# Side-chain replacements in a minibinder against a TP901-1 family phage major tail protein

Target, a phage major tail protein from Methylobacteriaceae (possibly a single domain of it): MAEAATLPFSGVSVKLESLTQAGTFEAPCGLTERSISFAKETNSVAIPDCANEDAAPFVARDVVSKSVTVNGKGVMARQSLARWRAAFEADIPVRIRIDIAATESGGHWEGLFHLTSFEVGAIRGERCTVTVALQSSGPVPFTPAP

Starting binder, 74 residues: DDEIDLLEELLDRFEELVREINDDYGDLFEELFEEVKEDWRKKKWSDEERDKNFDFVMRNLEAIVEAFKRRDRQ

The predicted pose of the binder on its target:
Amino acid sequence: MAEAATLPFSGVSVKLESLTQAGTFEAPCGLTERSISFAKETNSVAIPDCANEDAAPFVARDVVSKSVTVNGKGVMARQSLARWRAAFEADIPVRIRIDIAATESGGHWEGLFHLTSFEVGAIRGERCTVTVALQSSGPVPFTPAP
Amino acid sequence: DDEIDLLEELLDRFEELVREINDDYGDLFEELFEEVKEDWRKKKWSDEERDKNFDFVMRNLEAIVEAFKRRDRQ
């Protein structure tokens, strides 16, 4: 059995578009955990069997929506505080790029996200922490690496 | 040169307006604007490229300021 090829922590990055340079994406300093969740919402319809009306119907499902959620945790770096605050305060989406650095399946997602939660934790005698949650607004297409 | 000087003056005036609303965001904009001014003079951009960059920066930051004004009215 061949050894599984795995991704290091640095192989997944979450970056925010610079406020000053279109198309330039910058990773916020200080995040020690990142997660990206892709989800679909479906509905259900029972489909009767017209040839066997006494049988229990099977369920058909259609996709009604797709979404992406990004969560991050870490230490609150001074360099990142203002950018996170700006993203949260602005009530408009921020463009996010999610990079996957993998030899055969790498690429990126890019789309508009709202920063829906921004939490700064302060405990006496400890470094401040940050927890952020972002929810997609609109498409988040994937572009494979060349 | 005269275009860069004008654009820098506009950034400075915008920063002053923001500081009147929220001094912490004034600090953020000051830092961002110094980076923008450095890029304009260091990178060999045409006047058109600098104008596009100015518009991008102002659009982003005006959206942030508008959100502040909505919060103040609530």

The site combined two parts of the target: a loop region from E17 to A22, with E26 nearby, and a helix from R78 to E89 leading into A90, D91 and I92. The starting binder faced it with helices 2 and 3. All structures here were modeled, so every effect on binding is a prediction. Each mutant was compared with the baseline, the most favored design up to that point.

## F56→Y + V57→T

Predicted affinity rose with this pair. On binder helix 3, F56 had lain against target E17 and L19 through A22. Tyrosine kept most of that contact and added a hydrogen bond to the S18 backbone, while T57 touched target T20 as valine had. Binder D39 also gained a hydrogen bond to T20, and binder N53 lost one. Neither replacement could be credited alone, and both entered the baseline.

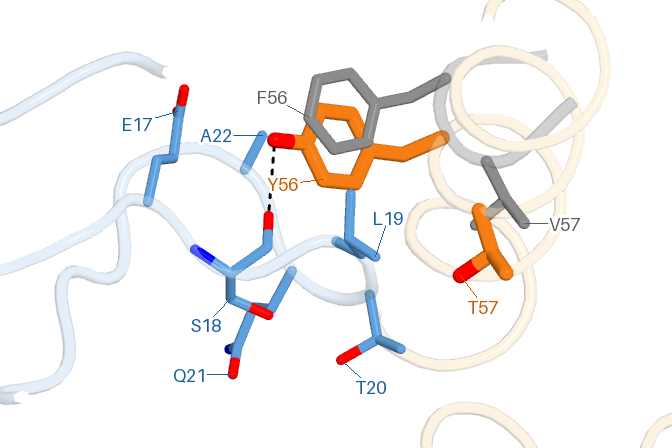
F56→Y + V57→T beside target E17 through A22, with old side chains in gray, new ones in orange and target residues in blue. In every panel, a dashed line is a polar contact in that particular model; some don't hold up in repeat predictions, and the text doesn't count them.

## E35→K

The calculation showed no real preference. On binder helix 2, E35 had rested against target Q79, and lysine instead formed a salt bridge with target E26. An exposed ion pair may barely repay the cost of shedding water. E35 was retained.

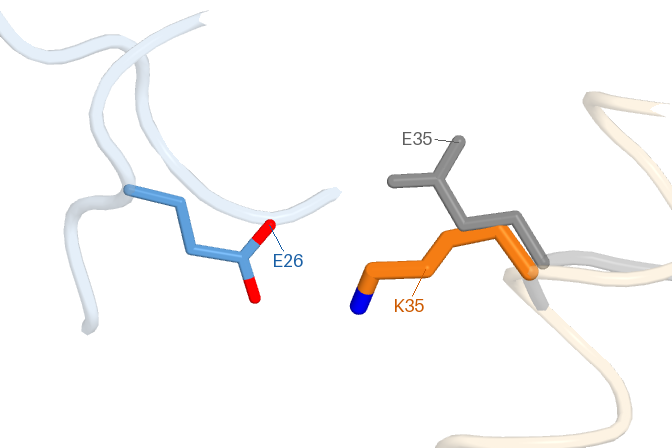
E35→K near target E26, with the old binder laid onto the new pose.

## L28→R + K43→E + N53→D

This combination was strongly disfavored by the calculation. No reliable binding arrangement emerged. In the baseline, binder L28 lay against target R85, K43 in the binder's loop paired with target E26, and binder N53 touched target T20 and Q21. The first two replacements would bring like charges together, a plausible but unisolated cause.

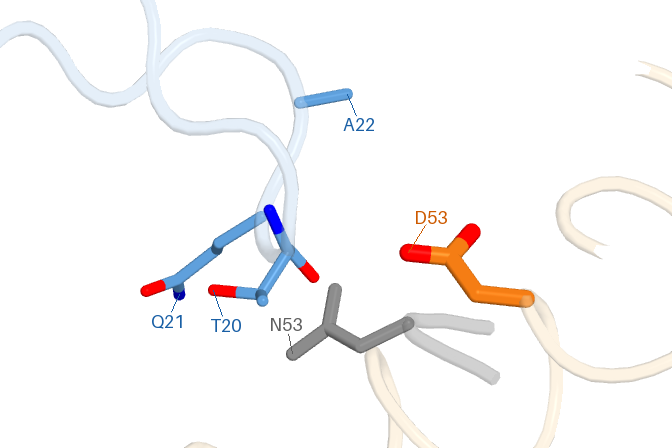
N53→D near target T20, Q21 and A22, with the mutant laid onto the baseline pose.

## N53→Y

Predicted affinity fell sharply. The asparagine on binder helix 3 had fitted against target T20 and Q21, whereas the tyrosine mutant could not be placed with confidence. The ring may have been too bulky so close to the target loop.

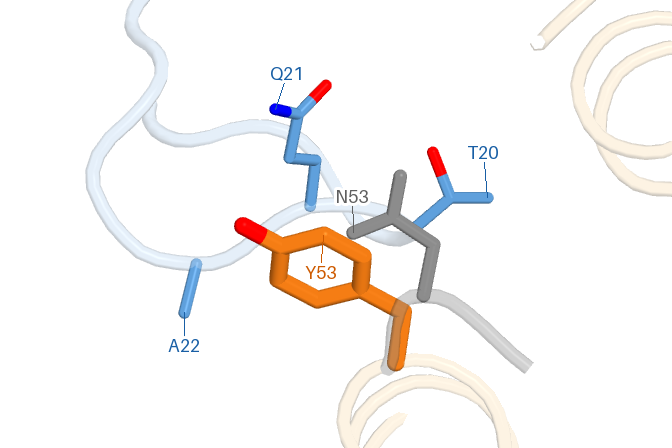
N53→Y beside target T20, Q21 and A22.

## Y56→D

Aspartate caused a steep drop in predicted affinity. Binder Y56 had covered target L19 through A22 and bonded to the S18 backbone; without it, the model of the complex became unreliable. A short, charged side chain probably could not replace that surface, and target E17 may have repelled it.

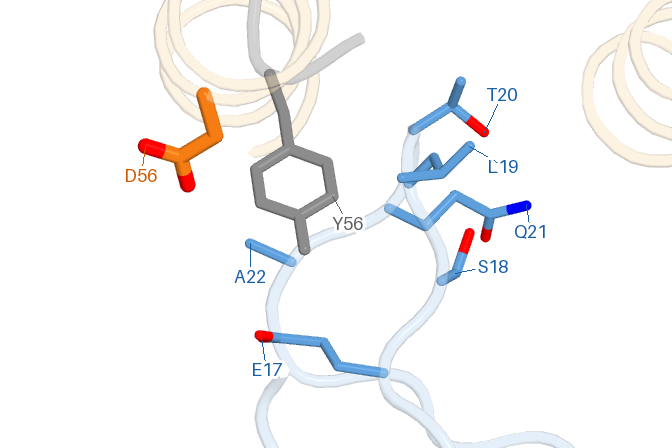
Y56→D beside target E17 through A22.

## K43→E + Y56→I

The calculation disfavored this pair. Binder position 43 lost its salt bridge to target E26 and found no lasting partner. Binder I56 reached only target A22, giving up the rest of the loop and the S18 hydrogen bond. Hydrophobicity alone seemed insufficient at 56, although the charge reversal could also have contributed.

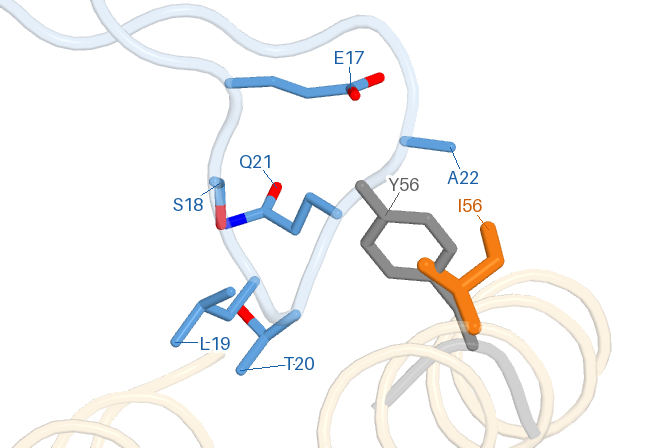
Y56→I beside target E17 through A22.

## V36→K

Predicted affinity fell. V36 on binder helix 2 had sat against target T20, and the lysine mutant's placement was uncertain. A contact suited to a compact nonpolar group probably accommodated a long, charged one poorly.

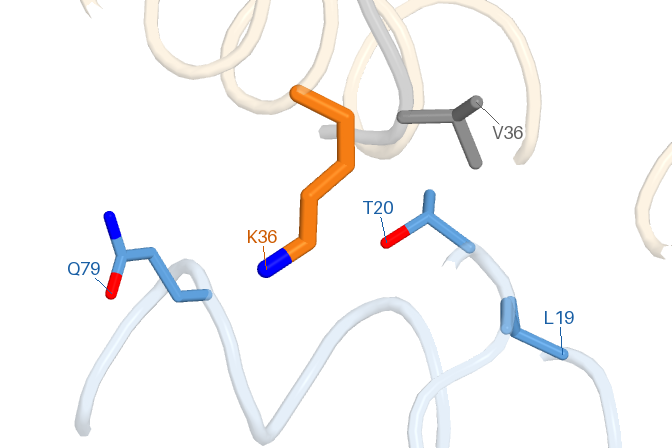
V36→K near target L19, T20 and Q79, with the mutant laid onto the baseline pose.

## W45→H + F68→I

These replacements left predicted affinity about level. In the binder's loop, histidine still touched target Q21 but lost tryptophan's hydrogen bond to it, while binder K43 picked up contacts with target S18 and Q21. On helix 3, I68 met target E89 and A90 just as phenylalanine had. Both positions appeared to tolerate smaller residues, but neither replacement was kept.

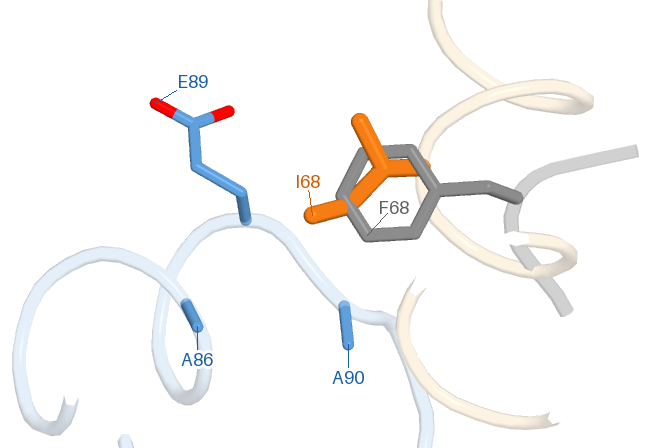
F68→I beside target A86, E89 and A90.

## Y56→Q

Glutamine was disfavored by the calculation. Binder Q56 kept the hydrogen bond to the target S18 backbone, added another to E17 and still touched A22, but left L19, T20 and Q21. Predicted affinity thus fell despite the new bond, suggesting that the ring's broad coverage mattered more.

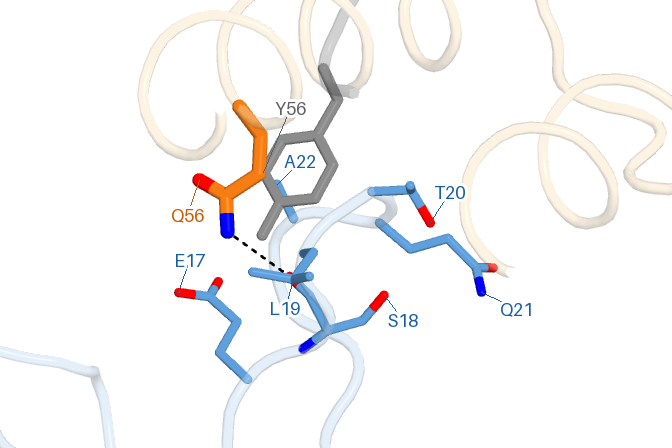
Y56→Q beside target E17 through A22.

## L32→E

Predicted affinity dropped a long way. L32 on binder helix 2 had leaned on target R83, and glutamate yielded no dependable complex. An acid might seem a natural partner for arginine, but leucine was probably using nonpolar surface in a place where burying a charge was costly.

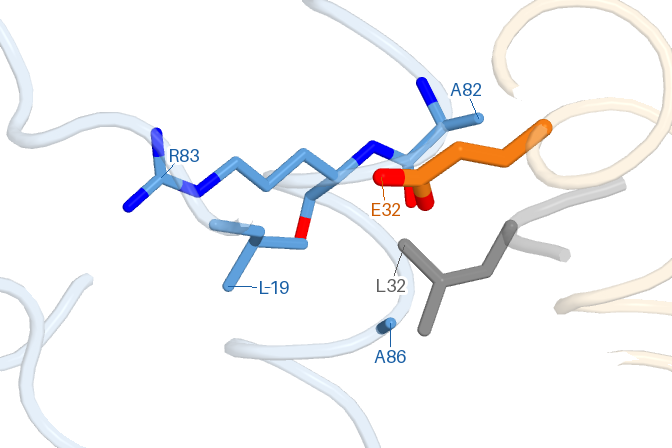
L32→E near target L19, A82, R83 and A86, with the mutant laid onto the baseline pose.

## L28→N

The calculation disfavored asparagine here. Binder L28 had rested on target R85, and the mutant had no well-defined position on the target. As at 32, the useful partner may have been the arginine's hydrocarbon stem, which a short polar residue would cover poorly.

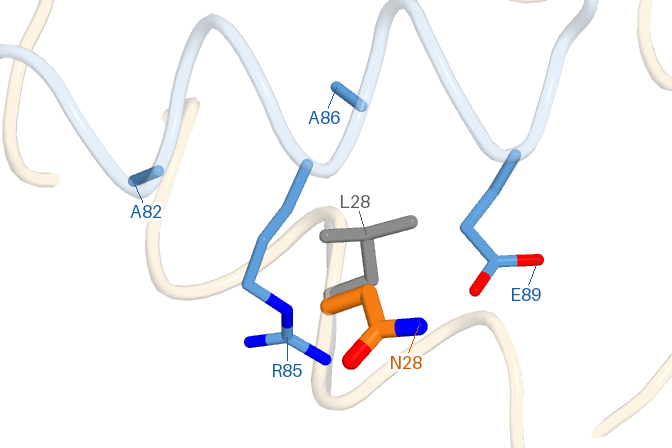
L28→N near target A82, R85, A86 and E89, with the mutant laid onto the baseline pose.

## L32→I + D39→H

Together these helix 2 replacements lowered predicted affinity. Binder position 32 shifted from target R83 to A82. H39 preserved aspartate's contact and hydrogen bond with target T20 and removed a negative charge near target E26, while binder N53 slipped off T20. Isoleucine's branching may have cost more than the charge relief offered, but the effects were not separated.

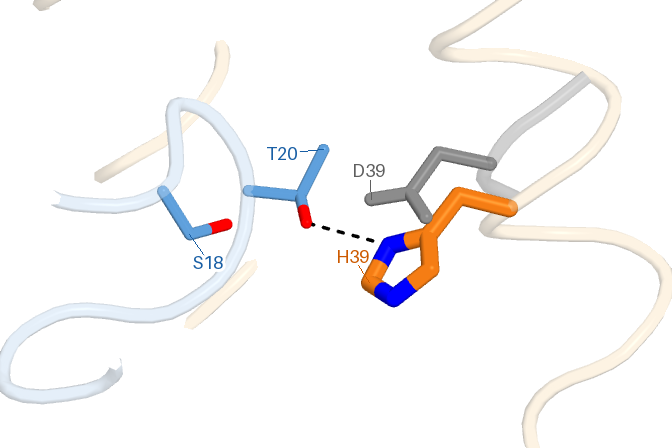
D39→H beside target S18 and T20.

## I64→Y

Predicted affinity rose, and Y64 joined the baseline. The isoleucine on binder helix 3 had only grazed target L19 and I92, whereas tyrosine settled against A86, A90 and I92. Alanines leave room for a large neighbor, so the ring probably filled an underused hydrophobic patch. Binder D24 also gained a salt bridge to target R85.

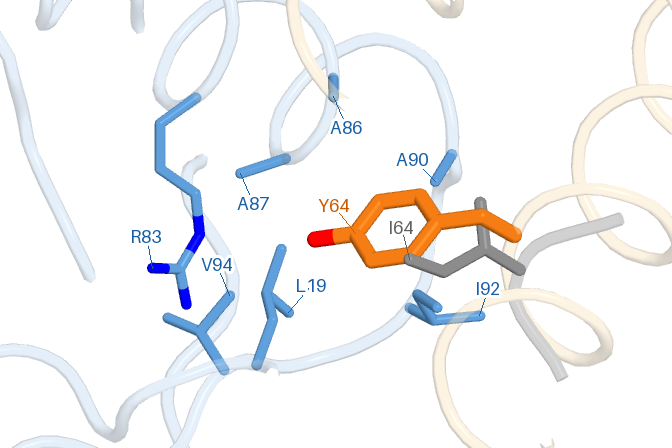
I64→Y among target L19, R83, A86, A87, A90, I92 and V94.

## Y56→W

Tryptophan was favored by the calculation and carried forward. Binder W56 kept the hydrogen bond to the target S18 backbone and the contacts with T20 through A22, and in this model touched E17 in place of L19. The indole offers a wider flat surface along with an NH donor, which plausibly suited this loop.

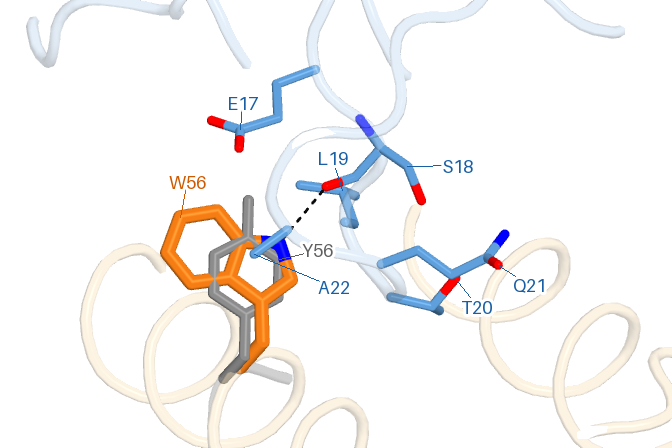
Y56→W beside target E17 through A22.

## L28→I + E35→Q + R71→Q

This set raised predicted affinity and became the baseline. Binder I28 stayed against target R85, A86 and E89 but released A82. Binder Q35 bonded to the backbone of target Q79, which glutamate had only brushed.

On binder helix 3, Q71 gave up arginine's salt bridge to target D91 but bonded to the backbones of both E89 and D91, and lay against A90 and D91. Binder E31 gained a salt bridge to target R85. Amides, able to donate and accept hydrogen bonds, may have suited the exposed backbone, though no replacement was tested alone.

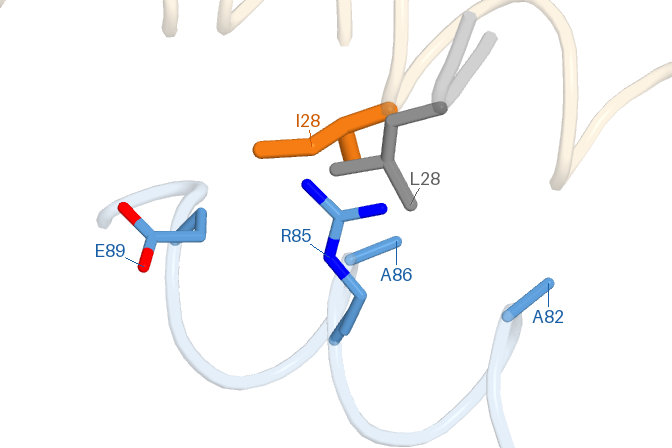
L28→I beside target A82, R85, A86 and E89.

## K43→Q + W45→N + N53→S

Predicted affinity fell heavily. Binder Q43 and S53 each formed a hydrogen bond with target T20, but the contacts that W45 and N53 had made with T20 and Q21 largely disappeared. The bond from binder D39 to T20 and the salt bridge from binder E31 to target R85 were also lost. The new bonds apparently could not offset these losses.

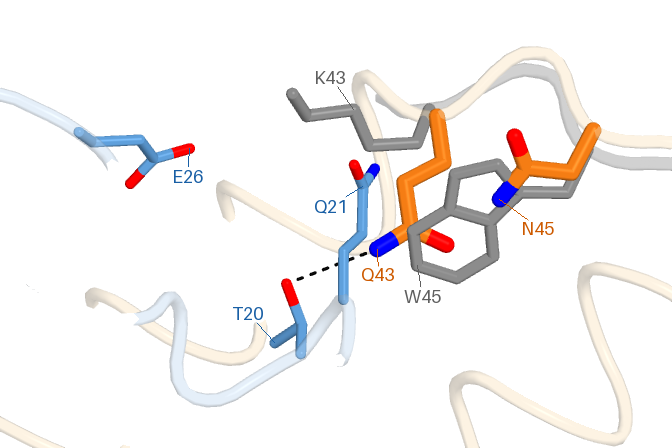
K43→Q + W45→N beside target T20, Q21 and E26.

## W40→F + W56→Y + T57→A

The calculation strongly disfavored this trio. Binder F40 and A57 both met target T20, which their predecessors had scarcely reached. Binder Y56 still covered L19 through A22 and bonded to E17 and the S18 backbone. Reversing the earlier tryptophan gain probably contributed, but the contacts did not explain so large a fall.

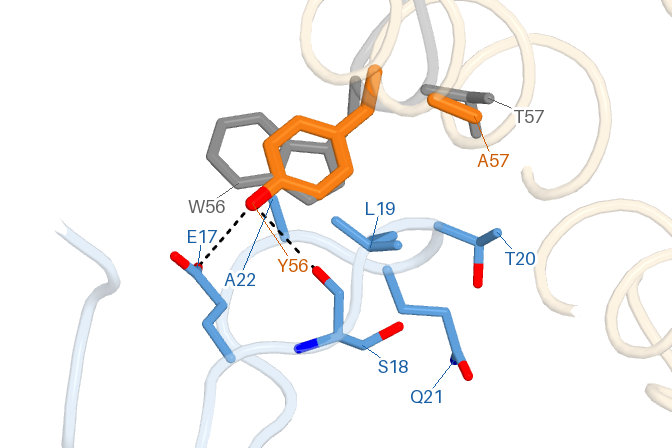
W56→Y + T57→A beside target E17 through A22.

## N53→Y + N60→S + R70→F

Predicted affinity fell steeply, and no trustworthy complex was obtained. Along binder helix 3, N53 had touched target T20 and Q21, N60 had lain against target L19 and bonded to its backbone, and R70 had only skimmed target D91 and I92. N53→Y had been strongly disfavored on its own, so little could be inferred about the other two.

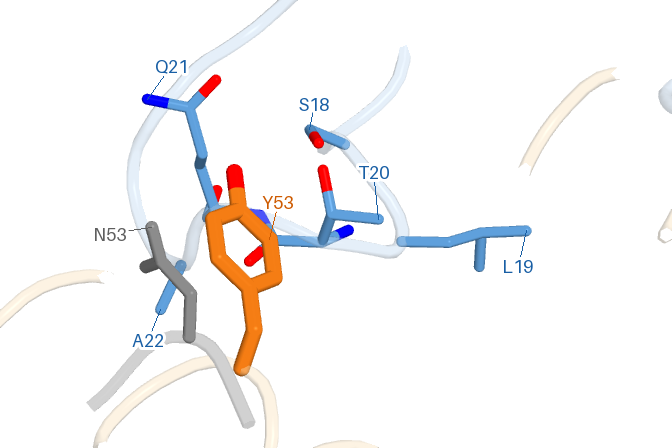
N53→Y near target S18 through A22, with the mutant laid onto the baseline pose.

## The final design

The best design overall carried L28→I + E35→Q + F56→W + V57→T + I64→Y + R71→Q. Its predicted affinity was far above that of the starting binder, and its interface was modeled with confidence.

Final binder: DDEIDLLEELLDRFEELVREINDDYGDIFEELFEQVKEDWRKKKWSDEERDKNFDWTMRNLEAYVEAFKRQDRQ

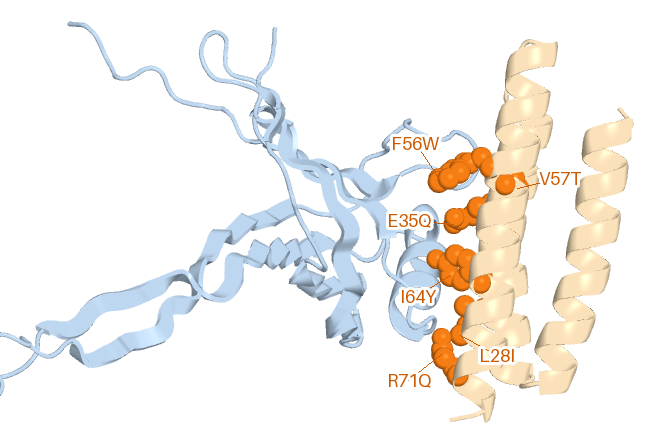
The final complex, with the target in pale blue, the binder in pale orange and side chains that differ from the start as orange spheres.

## What the predictions favored against this target

The clearest preference was for large aromatics at two binder positions. At 56, tryptophan spanned the target's E17–A22 loop and bonded to the S18 backbone. At 64, tyrosine covered target A86, A90 and I92. Each was favored as a single replacement.

Binder helix 2 did best with aliphatic residues: isoleucine or leucine at 28 against target R85, leucine at 32 against L19, R83 and A86, and valine at 36 against L19 and T20. Around the target loop, binder D39 and N60 supplied hydrogen bonds, while W45 and N53 lay against T20 and Q21. Binder Q35 and Q71 bonded to target backbone at either end of the helix, and E31 paired with R85, though their individual worth was not established.

The predictions argued against polar or charged residues at binder positions 28, 32 and 36, even beside a target arginine, against smaller nonaromatic residues at 56, and against tyrosine at 53. An added salt bridge at 35 brought no computed gain, and added hydrogen bonds did not rescue mutants that gave up close contact with the target loop.